A nanobody against a helix and strand surface of ribonuclease PH

A protein surface that mixes aromatic rings, charged side chains and exposed backbone poses several chemical problems at once. The rings call for nonpolar cover, the charges must keep their water or find other partners, and the backbone offers hydrogen bonds only to a chain that approaches at the proper angle. Such a site, on ribonuclease PH (RNase PH) from Alphaproteobacteria, was the target for a series of variants of a 122-residue nanobody. All structures and binding outcomes described here were predicted by computation, and none was measured.

The target sequence was: MSDKPDLVNLVNIFFQYAREGNFVELEAMMTDDIEIIESESLPFAGRYTGKKALQNLYTKIMPMLRISEVRQFNLMLGESSVCCEVELIPEGSDEVIELMEMYVFRGDKLCMIKPFYYNHDQVHAVAKANAS

The starting nanobody was: EVQLVESGGGLVQPGGSLTLSCAASGFTHIIPLMAWYRQAPGKKRELVAGIFLSGVTFYADSVKGRFTISRDNAKNSVYLQMNSLRAEDTAVYYCAAMSQLPDNDGIMKLYWGQGTLVTVSS

Here is the predicted structure of the unmutated complex.
Amino acid sequence: MSDKPDLVNLVNIFFQYAREGNFVELEAMMTDDIEIIESESLPFAGRYTGKKALQNLYTKIMPMLRISEVRQFNLMLGESSVCCEVELIPEGSDEVIELMEMYVFRGDKLCMIKPFYYNHDQVHAVAKANAS
Amino acid sequence: EVQLVESGGGLVQPGGSLTLSCAASGFTHIIPLMAWYRQAPGKKRELVAGIFLSGVTFYADSVKGRFTISRDNAKNSVYLQMNSLRAEDTAVYYCAAMSQLPDNDGIMKLYWGQGTLVTVSS
């Protein structure tokens, strides 16, 4: 039997804690130096560091995009990472914002989250429409 | 069934205060995020304030320093304390809650109340 962590299982646990807003348990799954890296071409661009990074990023993205629905599916296993397809639905919109999120592990602890949005112009347009 | 019921709206003078309340019922999953939105006549619905289950809050710039959001996790209730009210705060205020769909754990959805009217007028 393998002694490697079951990274897909860890990501599913992470998702369930995130959906429950259980930040205590989420932080327990992270390294102290965890980074969330948003592309420099996004309206929420930046490197968000530390165990509070995820919650802080949510406080920016949720109002900026006015997300009314989040879908997570189709997990893909790498050597030390898991990628997940994500769809974000803005409130009052037919838009579907598509991205891939890469979850990188150091052992059994999450050390990096890197979202890859498919259409950056779409993200900017949604953010601009909501800024009025 | 899922319900969000607002109360506390009414008529108030400029500079006055009101407290809005919202009770959530019928949710089969934990509610990680509760929020208040508002819609003035002829305008898009806009975020006012939000609060995570953890207690972390966020506010629209137009209400920072005047409004305070809080929640009672045991009651699944959210409150908005509105102070120093202005004419431009006149709107229908909506309670909102983000939670998992009952039958699909992979989907989080924002649920809405019916709204409560706040009128700021002398």

Residues are numbered sequentially along each chain, without an antibody numbering scheme. Every mutation was made in the nanobody, and each design was compared with the reference, meaning the best design up to that point.

Relative to the starting reference, L110->V made the nanobody a poorer predicted binder. In CDR3, L110 had rested against the target's strand residue S68 and shared a backbone hydrogen bond with it. The variant could not be placed on the target with confidence, so its contacts were unknown. Valine is shorter than leucine and branches nearer the backbone, which may have spoiled the fit beside the strand. Leucine was kept.

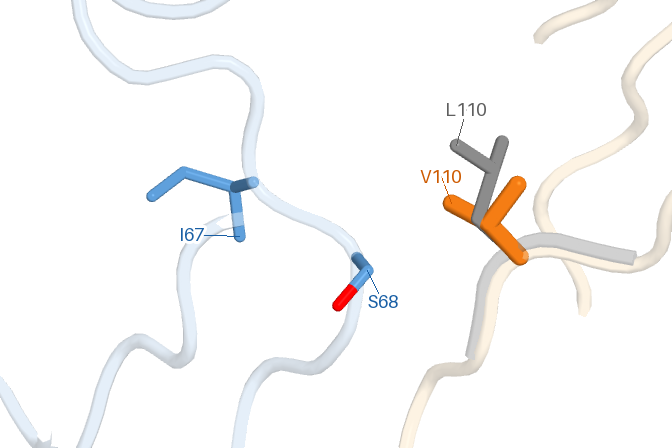
The L110->V mutation beside target I67 and S68, with the old side chain in gray, the new one in orange and target residues in blue. The close-ups each come from a single predicted structure, whose polar contacts are dashed; the text follows the consensus of the predictions, so the two can differ.

Q100->Y was predicted to be roughly neutral for binding. The CDR3 glutamine had hydrogen-bonded to target Q16 and lain against target R19, and tyrosine kept only the latter contact. Elsewhere, binder L53 gained packing on target G21 and F23, while binder P32 and M108 lost theirs on R19. These and other shifts may have offset one another, and the reference was unchanged.

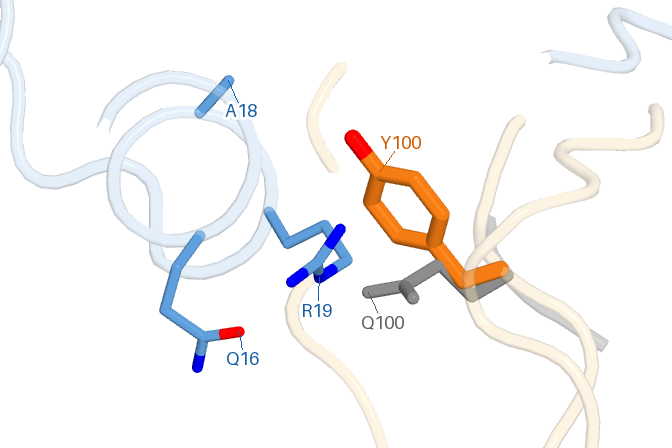
The Q100->Y mutation with target Q16, A18 and R19.

V56->I made the nanobody bind no differently, by prediction. Both residues at this CDR2 position leaned on Q55 in a target helix. Isoleucine preserves the branching of valine and adds a carbon, which apparently found nothing useful to bury. Valine stayed.

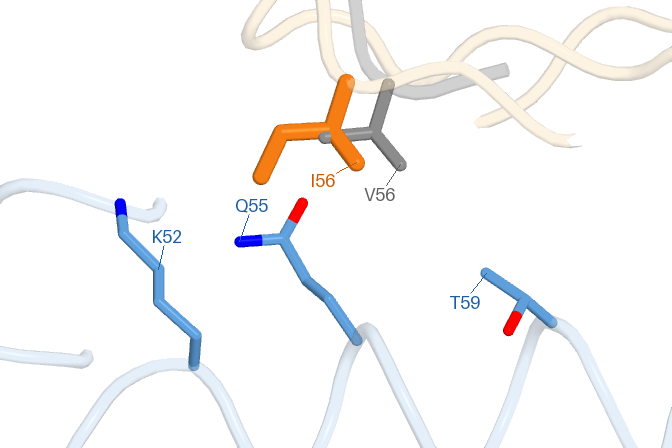
The V56->I mutation with target K52, Q55 and T59.

With P32->G + M108->L, predicted binding weakened greatly. P32 in CDR1 had pressed against target R19 and E20, while M108 in CDR3 had touched R19 and paired its backbone with that of target V70. No reliable pose emerged for the variant. Glycine frees a backbone that proline restrains, and leucine is less adaptable than methionine, but this design could not assign the loss to either change. The pair was dropped.

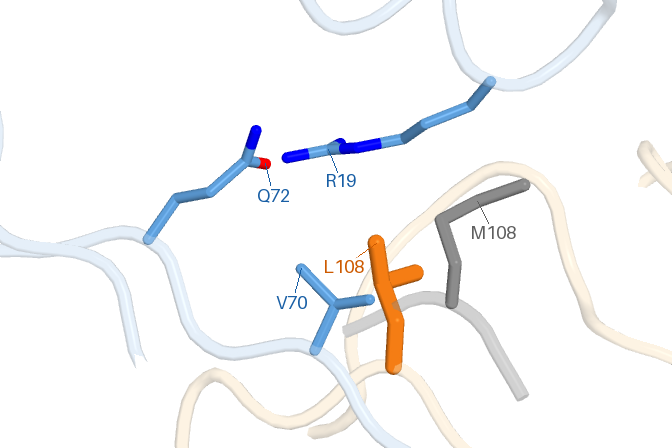
The M108->L mutation with target R19, V70 and Q72.

Under K109->H, the modelled interface became neither stronger nor weaker. The CDR3 lysine had only grazed target S68 and E69, whereas histidine formed a hydrogen bond to E69. At the same time, the bond from binder Q100 to target Q16 disappeared. Trading one polar contact for another plausibly brought no net benefit, and lysine was retained.

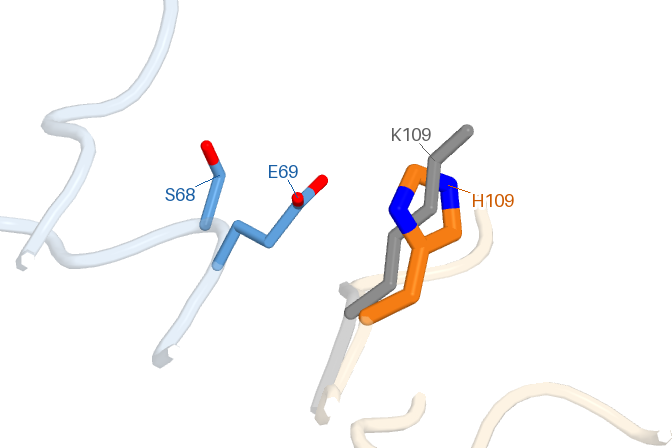
The K109->H mutation with target S68 and E69.

D105->E yielded a binder predicted to be equivalent to the reference. This CDR3 residue hydrogen-bonded to target R19 through its backbone both before and after the change. Lengthening the side chain while preserving its charge would be expected to matter little to such a bond. The mutation was not carried forward.

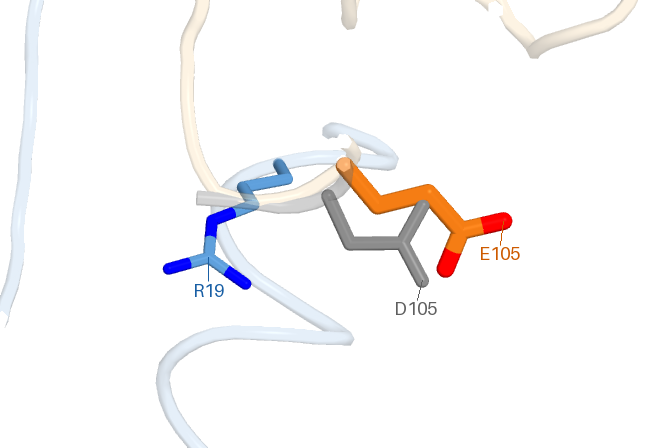
The D105->E mutation with target R19.

Compared with the reference, F52->P made the nanobody a far poorer predicted binder. The CDR2 phenylalanine had nestled against the target's aromatic residues F23 and Y58, and the proline variant had no dependable pose. Proline removes the aromatic ring and a backbone hydrogen bond donor, so both the packing and the local fold may have suffered. F52 remained.

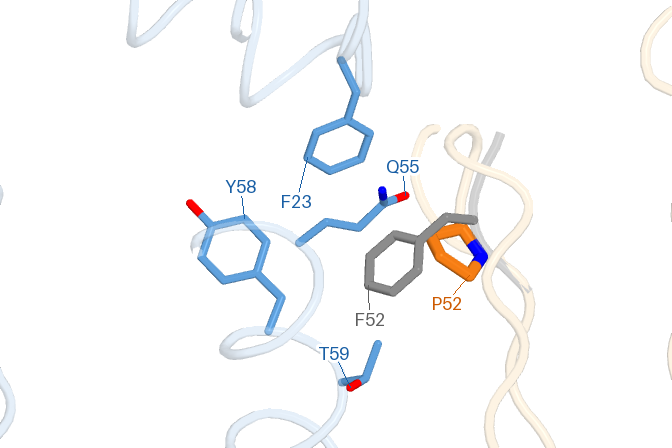
The F52->P variant laid onto the earlier design's pose, with target F23, Q55, Y58 and T59.

L53->Y + D105->S was a gain for predicted binding. In CDR2, tyrosine only brushed target E20 and G21, as leucine had. In CDR3, S105 made no steady contact, and the backbone hydrogen bond to target R19 passed to binder G106, which gave up its bond to target Q72. These contacts did not readily explain the gain, and neither mutation could be credited alone. The double mutant became the reference.

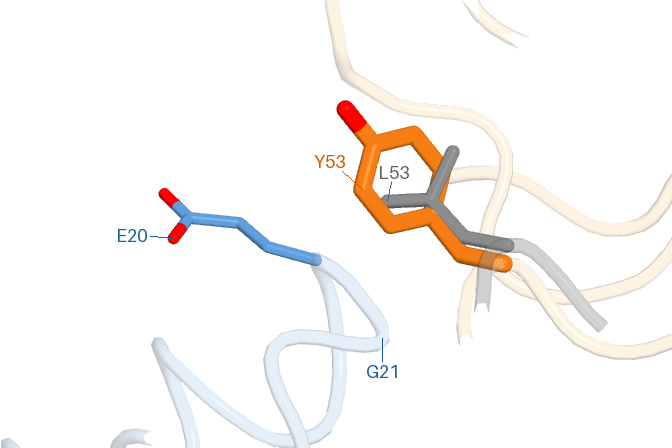
The L53->Y mutation with target E20 and G21.

P32->G made the nanobody bind better in the prediction. Proline had lain against target R19, whereas glycine only skimmed target Y58. Binder K109 gained packing on target E69, and binder G106 lost its bond to R19. Since glycine offered almost no contact of its own, the benefit was probably indirect, with a smaller or more flexible CDR1 residue letting the neighboring loops settle differently. This design became the reference.

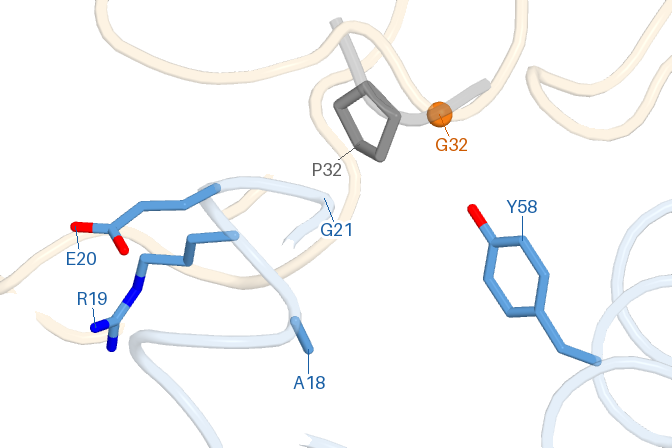
The P32->G mutation with target A18, R19, E20, G21 and Y58.

With Q100->W, computed binding weakened sharply. In this reference the glutamine made only glancing contact with target A18, R19, F23 and Y58. Tryptophan packed against target Q16 and R19, but binder M108 lost its packing on target V70. The bulky indole may have gained its place on the helix at the expense of the fit between CDR3 and the strand. Glutamine was kept.

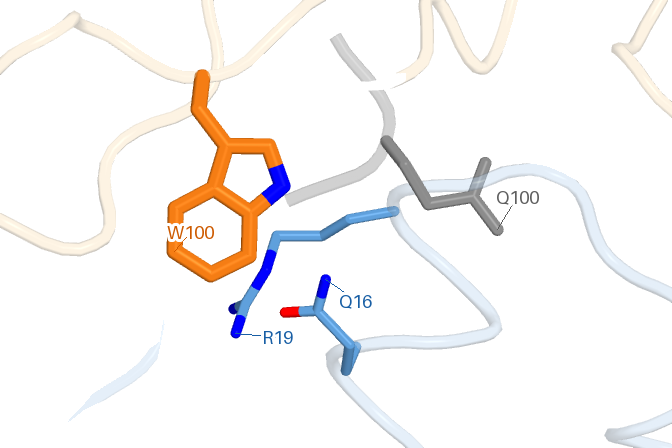
The Q100->W mutation with target Q16 and R19, the old binder laid onto the new pose.

Under F52->L + M108->T, the modelled interface became much weaker. Binder F52 had spanned target Y58, T59, M62 and P63, whereas leucine reached only Y58 and T59. T108 preserved both the backbone bond and the packing with target V70, and binder L101 and P102 gained contacts with target R19 and V70, respectively. Reduced coverage of the helix was a plausible cause, although the effects of the two mutations could not be separated. Neither was adopted.

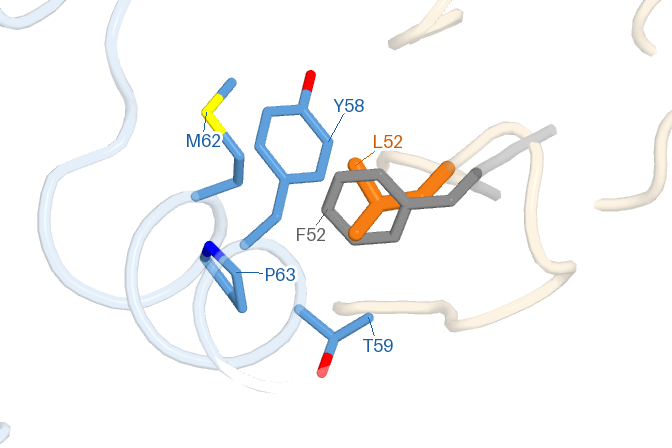
The F52->L mutation with target Y58, T59, M62 and P63.

Q100->Y, applied to the current reference, yielded a far looser predicted binder. Tyrosine replaced the light contacts of glutamine with packing on target R19, and binder G106 regained its backbone bond to that arginine. As with tryptophan, however, binder M108 no longer packed against target V70. The same mutation had been neutral in the starting design, which suggested that the intervening changes had left less room for an aromatic ring here. The reference stood.

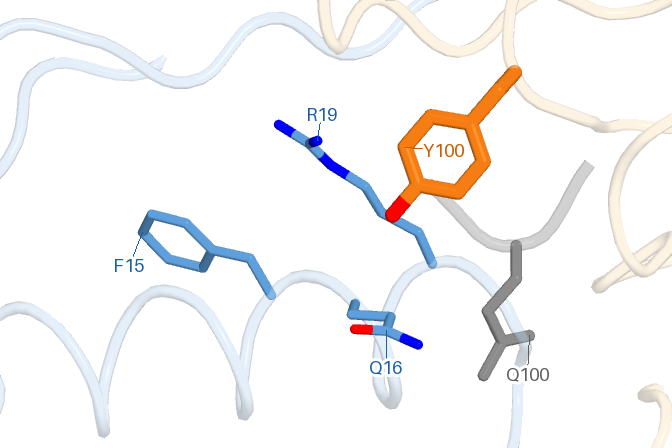
The Q100->Y mutation with target F15, Q16 and R19, the old binder laid onto the new pose.

Relative to the reference, M108->V made the nanobody a much poorer predicted binder. Valine kept the backbone bond to target V70, but packed against target R19 instead of V70. Binder M98 lost contact with target S68, and new contacts from binder R45 and Q100 did not compensate. A short side chain branched at the beta carbon, a shape shared with threonine, may have seated CDR3 less well along the strand. Methionine stayed.

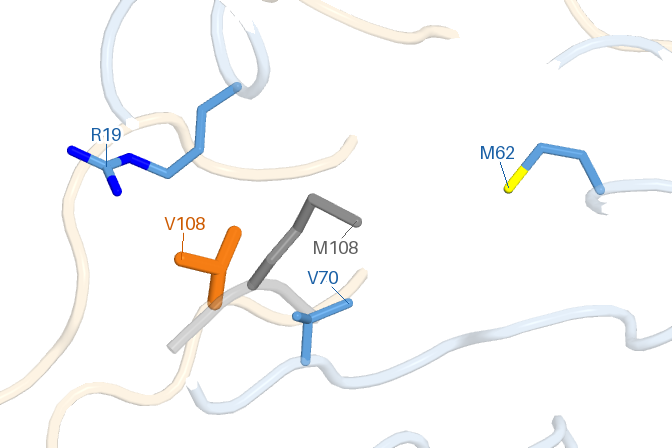
The M108->V mutation with target R19, M62 and V70.

G106->T was a gain for computed binding. In the reference, this CDR3 glycine had formed a backbone hydrogen bond with target Q72. Threonine instead lay against target R19, while binder Q100 recovered its hydrogen bond to target Q16. The long stem of arginine offers a surface that threonine can cover and glycine cannot, which may account for the gain. Binder M108 lost its packing on target V70 here too, so that loss alone could not explain the earlier declines. This design became the reference.

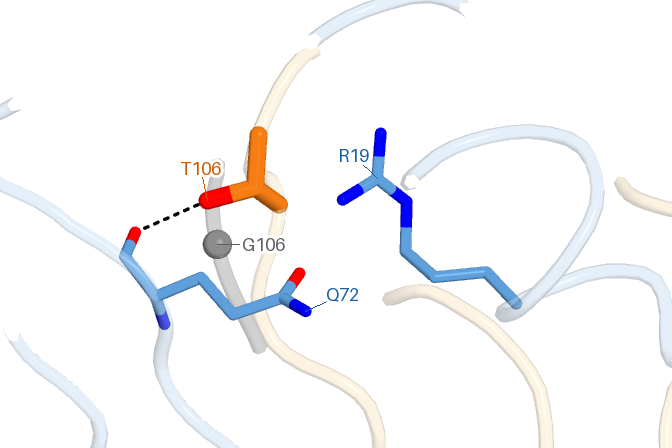
The G106->T mutation with target R19 and Q72.

F52->R made the nanobody bind far worse, by prediction. Phenylalanine had again been seated against target F23 and Y58, and the arginine variant gave no trustworthy pose. Although arginine can stack on aromatic rings, placing its charge in this largely nonpolar patch probably cost too much in lost hydration. The mutation was discarded.

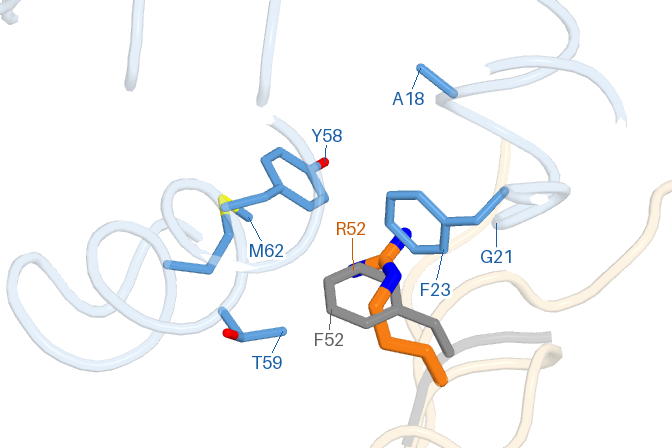
The F52->R mutation with target A18, G21, F23, Y58, T59 and M62.

With G32->I, predicted binding fell steeply. Glycine had sat lightly beside target R19, E20 and G21. Isoleucine reached target F23, but binder F52 lost its contact with that ring, and binder S54 exchanged its hydrogen bonding to target G21 for a bond to target Q55. The added bulk in CDR1 appeared to displace CDR2, consistent with the earlier benefit of removing proline. Glycine was retained.

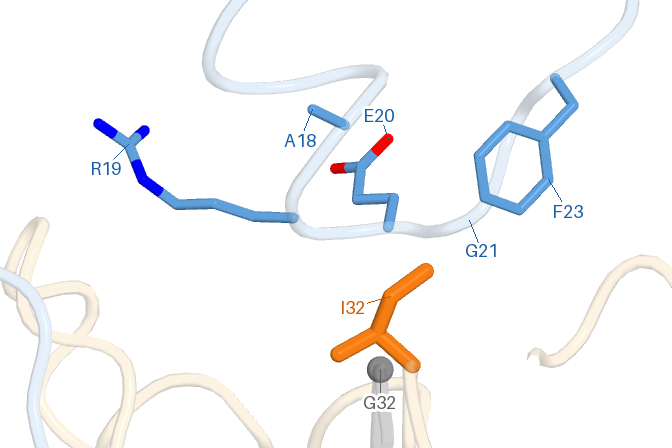
The G32->I mutation with target A18, R19, E20, G21 and F23.

Under M108->L, the modelled interface was about as strong as before. Leucine kept the contact with target R19 and the backbone bond to target V70, and added packing on V70, while binder M98 lost contact with target I67. Longer than valine and branched farther out, leucine seemed an adequate substitute for methionine. This design contained both G32 and L108, the pair that had fared so badly in the starting nanobody, so their effect evidently depended on the surrounding sequence. The reference was unchanged.

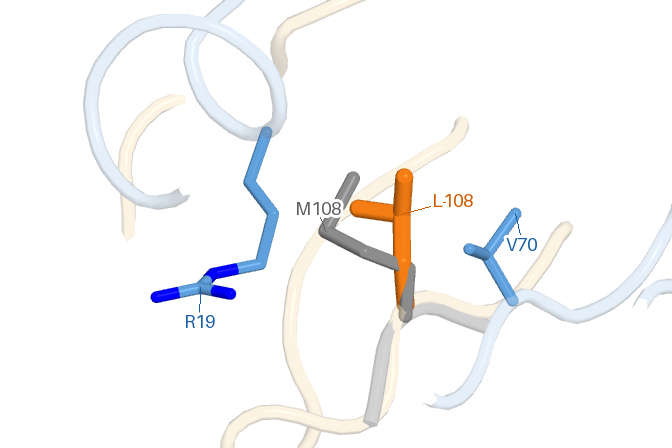
The M108->L mutation with target R19 and V70.

The best design overall carried P32->G + L53->Y + D105->S + G106->T. It was predicted to bind far better than the starting nanobody, and its interface was modelled with confidence.

Its sequence was: EVQLVESGGGLVQPGGSLTLSCAASGFTHIIGLMAWYRQAPGKKRELVAGIFYSGVTFYADSVKGRFTISRDNAKNSVYLQMNSLRAEDTAVYYCAAMSQLPDNSTIMKLYWGQGTLVTVSS

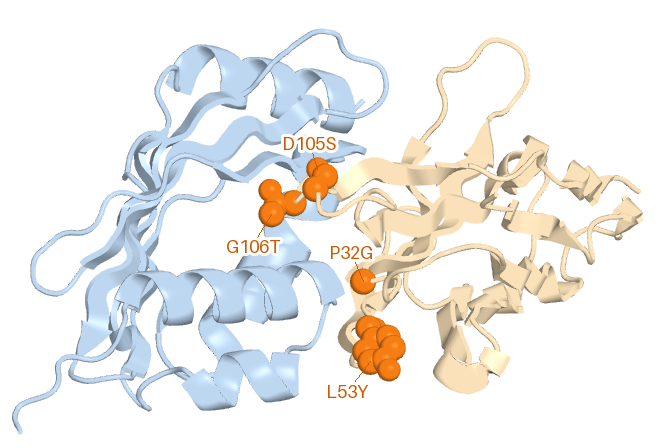
The whole final complex, with the target in pale blue, the nanobody in pale orange and the side chains that differ from the start as orange spheres.

Taken together, the predictions favored a binder that covered the target's helical patch with nonpolar side chains and met its strand backbone to backbone. On the helical side, binder F52 lay against target F23 and Y58, supported by binder F58 and by valine or isoleucine at 56, while binder S54 hydrogen-bonded to the backbone of target G21. Along the strand, binder positions 108 and 110 paired with target V70 and S68, and the favored side chains were methionine or, in the final background, leucine at 108, and leucine at 110. Around target R19, the predictions preferred modest residues on the binder: glycine at 32, glutamine at 100 and threonine at 106. Tyrosine at 53 and serine at 105 were favored as a pair, their separate contributions unknown.

The changes to avoid, by the same predictions, were loss of the aromatic ring at binder position 52, short beta-branched residues at 108 or 110, a bulky residue at 32, and aromatic rings at 100 once the neighboring loops had changed. Several of these made new contacts and still lowered predicted binding, so an added contact had to be weighed against whatever it displaced.